Q: The target is a nucleotidyltransferase domain-containing protein from Candidatus Accumulibacter.

Target sequence: MFGHEQSRWDELLQVLRDTFQTNKDIHAAWYYGSVARGEDEPHSDLDIAVIAPDGRVDETVESVRQALREVEDRLYLSCSVVGLSPSDVARLSGGDDWWQNMARDAKILKGVGPEPYAAKLIRQSTKT

Starting nanobody: EVQLVESGGGLVQAGGSLRLSCVASGIIDDDNLMAWYRQPPGNERDWVATIIDDDLFYADSVKGRFTVSRDNAKNTLYLQMNSLEPEDTATYYCWDFDNDIWGQGTLVTVSS

Predicted starting complex, target first:
């Protein structure tokens, strides 16, 4: 498991960080799950969450998937991309089991982590 | 247009302590999400700590050793680093999430 597979994950993660930095619609992005925990198996997907503005989630996810095709093919790896809006984050962070598990494992690809991001959104909503 | 300037880096022996400062040229308040990142030599920038109001968040690798704090009267963010290890060697950056502004960084070298 260690060695060549970890090296391929590291290269994929670097391509993702670089790709996400240039996409203005991506507010934050995280990877989570078995790869983030160091528990990946040979055919594990890299689980990715991408935060985009309300109304632009689907377009942003499609753009991300298109940008990833070359590196996935080259490295023989695959990504599972979930898109969320700030509204989704505010709703899910209020007790959703998937959110809690994701946030516990998450590593940052862009922006801040899921817990600080959710805290920022909640503070903004309570100030209006 | 906020500008951020880090200071306090230097050479320290393992087990030692340093306090980093990040001075903002504009007003920052409790609602600003501020963070510390670090970039080890030849590696990527890694998250270290985040503060928003009284909420503090730390990477697992620094929990119990590092403390982030803020002095709003001085527009200054601090990172207190205790029990330093060689693996903490990096350029440390202050980041303002709300304005997407980074400081220039301050180098911390921890010798074994």

Every structure and binding outcome here is a computational prediction, not a measurement.

Does the nanobody swap F57->D leave binding intact?

A: No, it impairs predicted binding. In CDR2, F57 rests against the target's E115 and P116, and the mutant has no reliable placement. Aspartate removes the ring and may be repelled by E115.

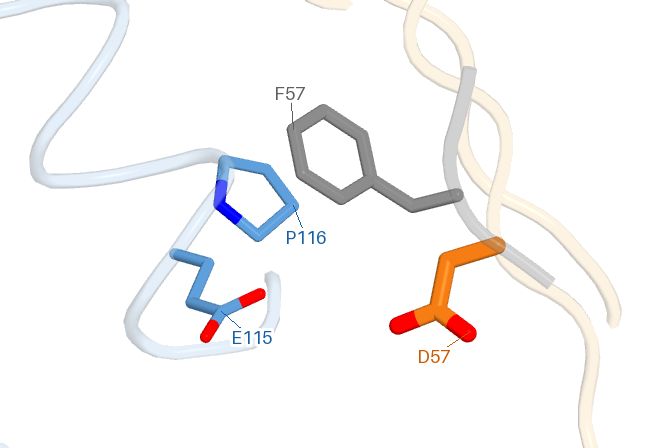
F57->D, with the old side chain gray, the new one orange, and target residues E115 and P116 blue. In every panel, a dashed line is a polar contact in that particular model; a bond that most other predictions lack is treated as absent in the text.

Q: Would D98->Q help or hurt the interaction?

A: Hurt, and badly, in the prediction. D98 in CDR3 forms a salt bridge with the target's K120. Neutral glutamine cannot replace that charge pairing, which may be why no convincing complex emerges.

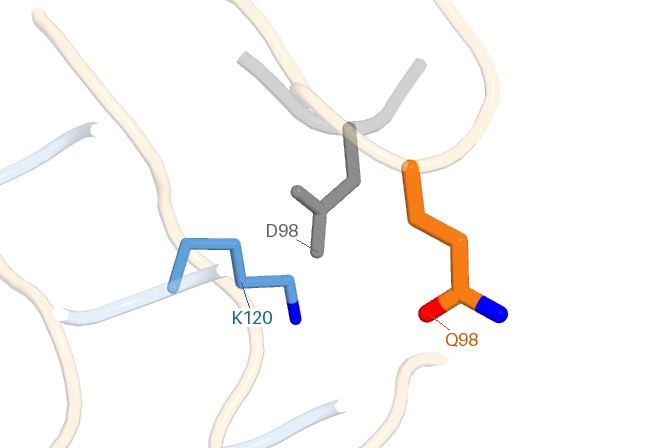
D98->Q beside target K120.

Q: Is binding preserved in the F97->L mutant?

A: No, it is predicted to fall. F97 in CDR3 lies against the target's V112 and Y117. With leucine the docking becomes uncertain, perhaps because a smaller, branched side chain covers that patch poorly.

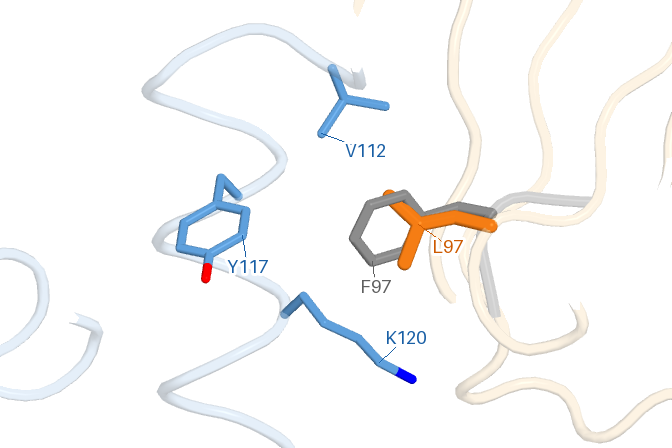
F97->L with target V112, Y117 and K120.

Q: Tighter or looser binding after F57->I?

A: Much looser, as modelled, with no dependable pose. Isoleucine is hydrophobic too, so the contact with target E115 and P116 seems to need more than oiliness, possibly a flat face.

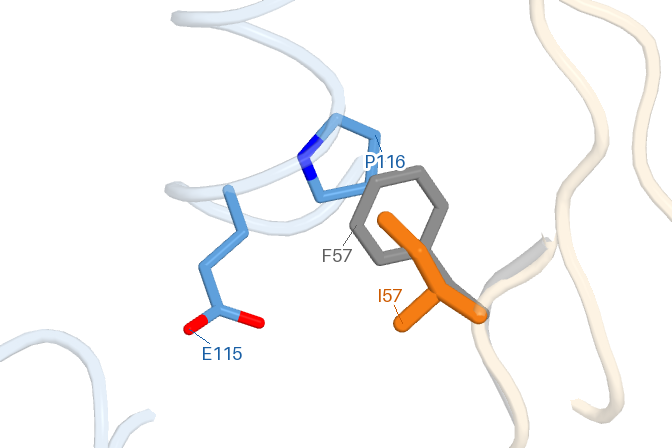
F57->I laid onto the earlier pose, with target E115 and P116.

Q: Does W95->Y leave binding intact?

A: Yes, and predicted binding improves. W95 in CDR3 touches the target's G111 and V112. Tyrosine keeps the V112 contact while the binder's F97 gains G111, suggesting that the smaller ring lets CDR3 settle against this loop. This mutant becomes the parent for further swaps.

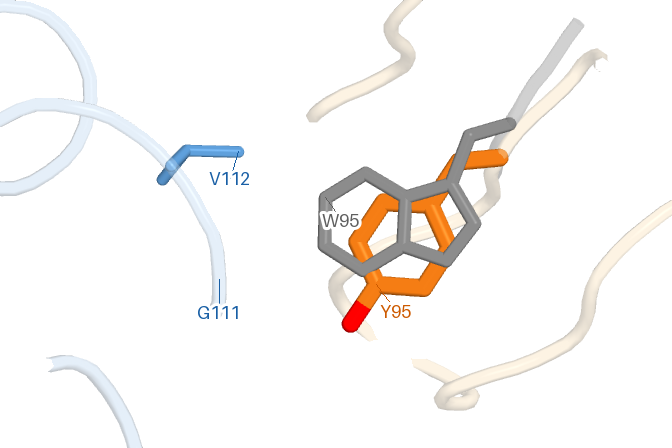
W95->Y beside target G111 and V112.

Q: Would L33->I together with F97->H help or hurt?

A: Hurt, by the prediction. In CDR1, I33 keeps leucine's contacts with target V112, P116 and K120. H97 still meets target G111, V112 and Y117, and adds a hydrogen bond to the backbone of target H27. The contacts don't explain the decline, and neither swap can be blamed alone.

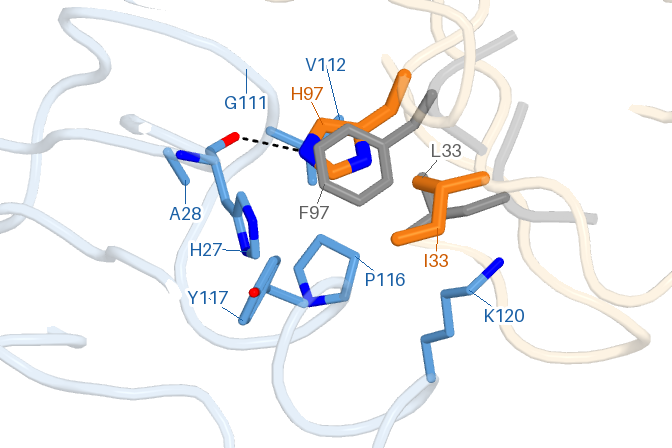
L33->I and F97->H with target H27, G111, V112, P116, Y117 and K120.

Q: Is binding preserved with L33->V and I52->L?

A: Preserved and improved, as computed. V33 stays against target V112 and K120 but gives up P116. In CDR2, L52 keeps target K120 and R123 and adds A119. Leucine may fit that helix better, though the credit can't be divided. Both swaps join Y95 in the parent.

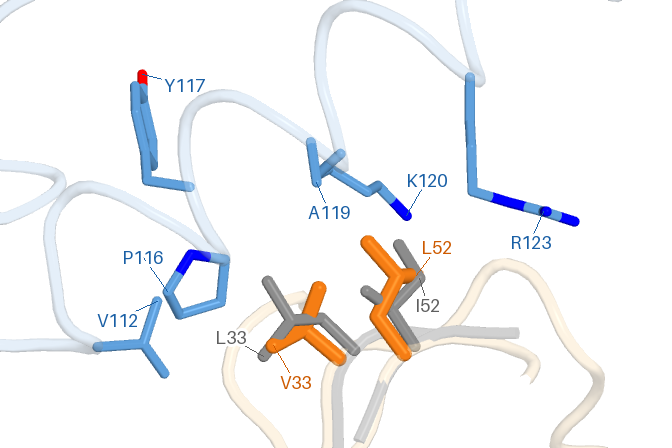
L33->V and I52->L with target V112, P116, Y117, A119, K120 and R123.

Q: Tighter or looser after V33->W?

A: Far looser, the prediction says, and the nanobody has no clear placement. Valine sits against target V112 and K120, where tryptophan's double ring is probably too bulky.

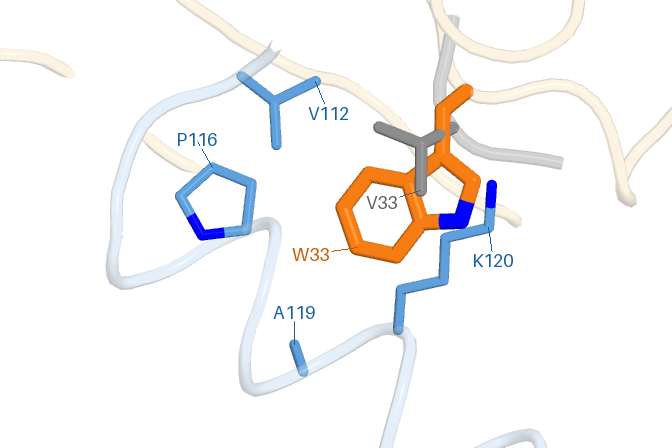
V33->W with target V112, P116, A119 and K120.

Q: Does F57->L leave binding intact?

A: No, modelled binding drops sharply and the pose becomes unreliable. Like isoleucine, leucine appears to be a poor substitute for an aromatic ring against target E115 and P116.

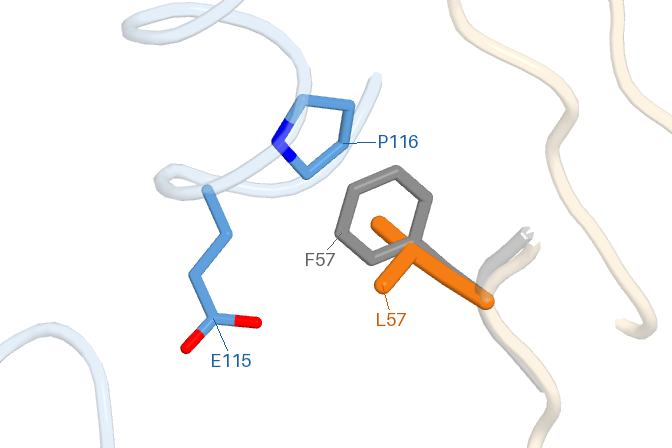
F57->L laid onto the parent's pose, with target E115 and P116.

Q: Would V33->Y help or hurt?

A: It is expected to hurt greatly, with no trustworthy complex. Tyrosine brings a large, rigid ring to valine's place by target V112 and K120, so crowding is again the likely cause.

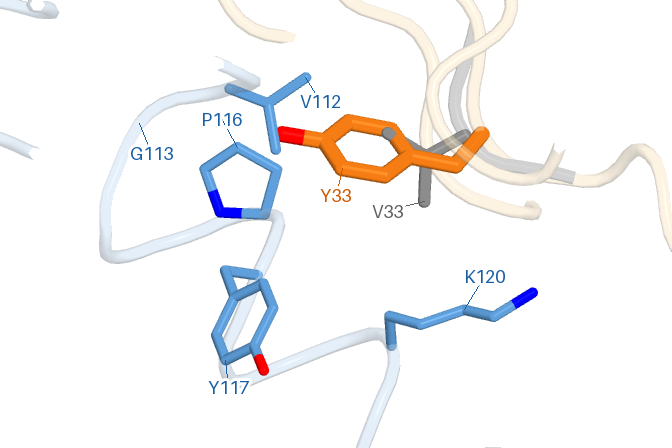
V33->Y laid onto the parent's pose, with target V112, G113, P116, Y117 and K120.

Q: Is binding preserved with D30->R and D53->A?

A: Yes, essentially preserved in the prediction. D30 in CDR1 only grazes target R123, and arginine puts a like charge near it. In CDR2, D53 lies against R123 and forms a salt bridge, whereas alanine hardly reaches it. Both changes look unfavorable, so the bridge may matter little. The parent stays as it is.

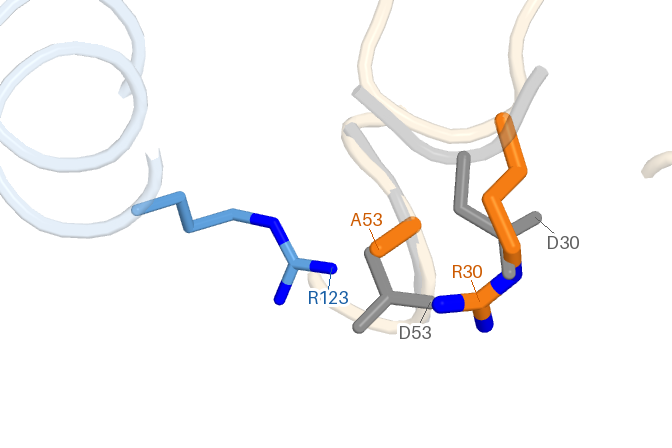
D30->R and D53->A around target R123.

Q: Tighter or looser after F57->D plus F97->A?

A: Far looser, as modelled, and the nanobody docks differently. D57 sits near the like charge of target E115, without the ring that covered P116. A97 loses target G111, V112 and Y117 and merely brushes P116 and K120. Removing both rings probably leaves too little to hold the original arrangement.

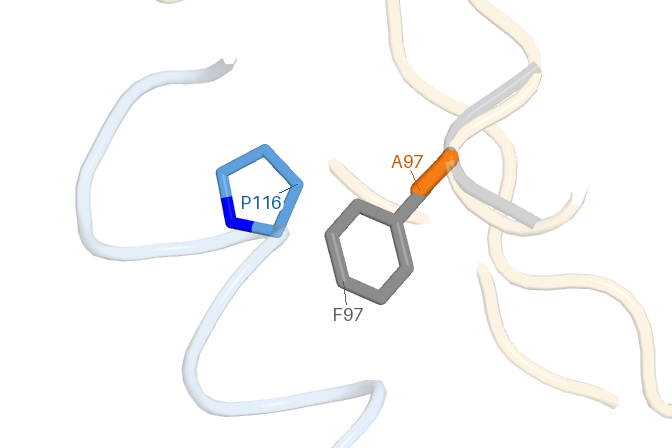
F97->A near target P116, with the parent laid onto the new pose.

Q: Do L52->P and Y95->H leave binding intact?

A: No, they severely impair predicted binding, leaving no credible pose. In the parent, L52 meets target A119, K120 and R123, and Y95 now rests on target G111. Proline could distort CDR2, and histidine is smaller and more polar than tyrosine. Either or both may be responsible.

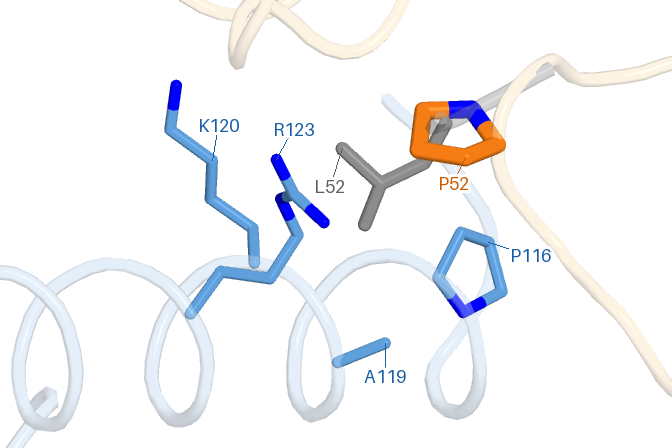
L52->P laid onto the parent's pose, with target P116, A119, K120 and R123.

Q: Would V33->F help or hurt?

A: Hurt a great deal, by the computation, with the placement again uncertain. Phenylalanine has no polar group, so bulk beside target V112 and K120 is the simplest explanation for all three aromatics at this position.

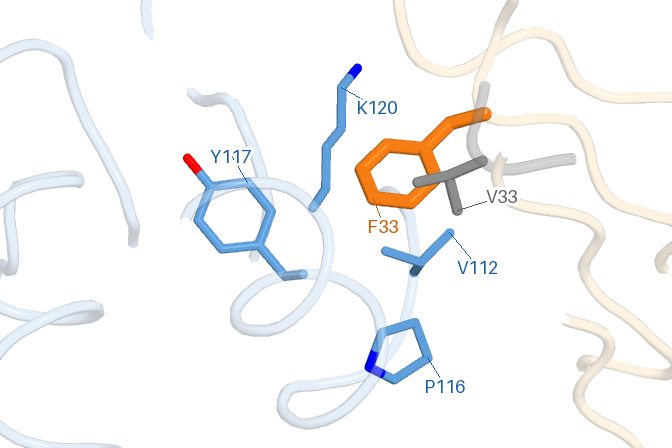
V33->F with target V112, P116, Y117 and K120.

Q: Is binding preserved with N32->D and Y95->W?

A: No, it is predicted to fall steeply. CDR1 residue 32 only skims target K120 in either form, while W95 keeps target G111 and adds V112, so the contacts don't account for the loss. Undoing the earlier gain from tyrosine may contribute, but N32->D could matter too.

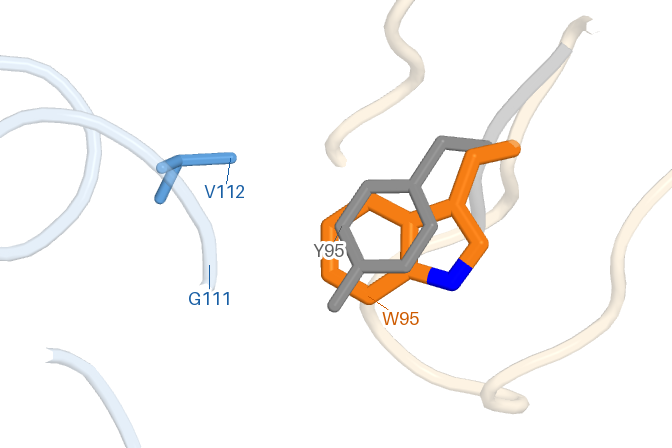
Y95->W beside target G111 and V112.

Q: Tighter or looser after D30->W?

A: Looser, as predicted. D30 has only a glancing contact with target R123, and tryptophan finds no lasting partner. The binder's framework residue E44 gains a salt bridge with target R17, so the contacts leave the decline unexplained.

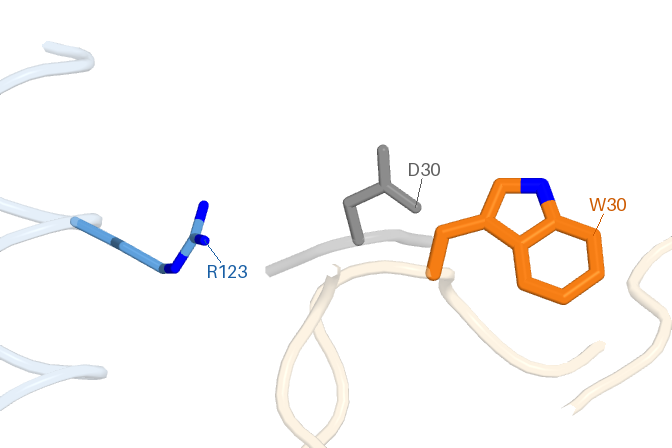
D30->W with target R123.

Q: Does F57->W leave binding intact?

A: Yes, and it improves modelled binding. Tryptophan keeps the contacts with target E115 and P116, extends to A119 and hydrogen-bonds to E115. It plausibly supplies the flat face that aspartate, isoleucine and leucine lack, along with a ring NH suited to glutamate. The swap is kept.

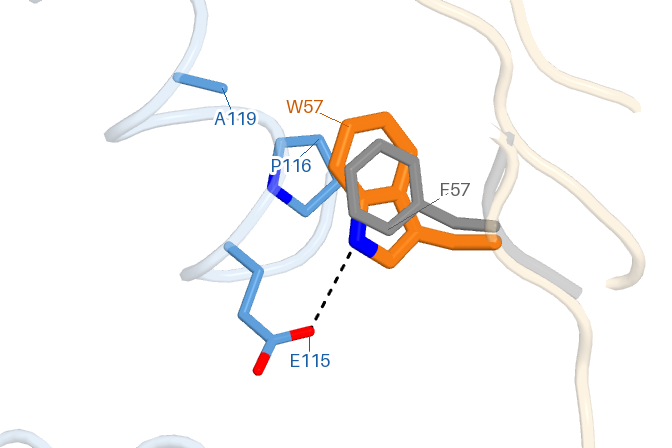
F57->W with target E115, P116 and A119.

Q: Which design comes out best overall?

A: The one carrying L33->V, I52->L, F57->W and W95->Y. It is predicted to bind far better than the starting nanobody, with a confidently modelled interface.

Final nanobody: EVQLVESGGGLVQAGGSLRLSCVASGIIDDDNVMAWYRQPPGNERDWVATILDDDLWYADSVKGRFTVSRDNAKNTLYLQMNSLEPEDTATYYCYDFDNDIWGQGTLVTVSS

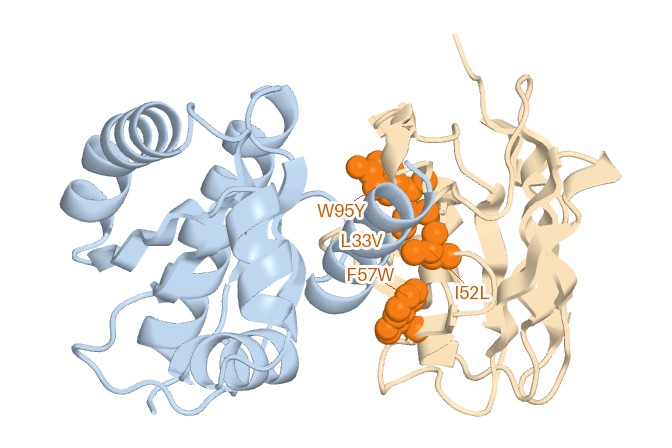
The whole final complex, with the target pale blue, the binder pale orange and the side chains that differ from the start as orange spheres.

Q: What does this target want from a binder?

A: The predictions favor covering the target's G111 and V112 loop and the helix from E115 to R123. On the binder, that means an aromatic at 57, preferably tryptophan, with phenylalanine at 97, tyrosine at 95, and aspartate at 98 to pair with target K120. A compact valine at 33 does well together with leucine at 52.

Other binder contacts are present but untested by swaps: D31 with target K120, R123 and K127, Y37 with the G111 backbone, E44 with Q14, W47 with I108, and T50 with P116. The salt bridge from the binder's D53 appears dispensable.

The predictions disfavor aromatics at binder position 33, aliphatic or acidic residues at 57, leucine at 97, loss of the charge at 98, and tryptophan at 30. Proline at 52 and histidine at 95 or 97 are also suspect, though each appears only alongside another swap.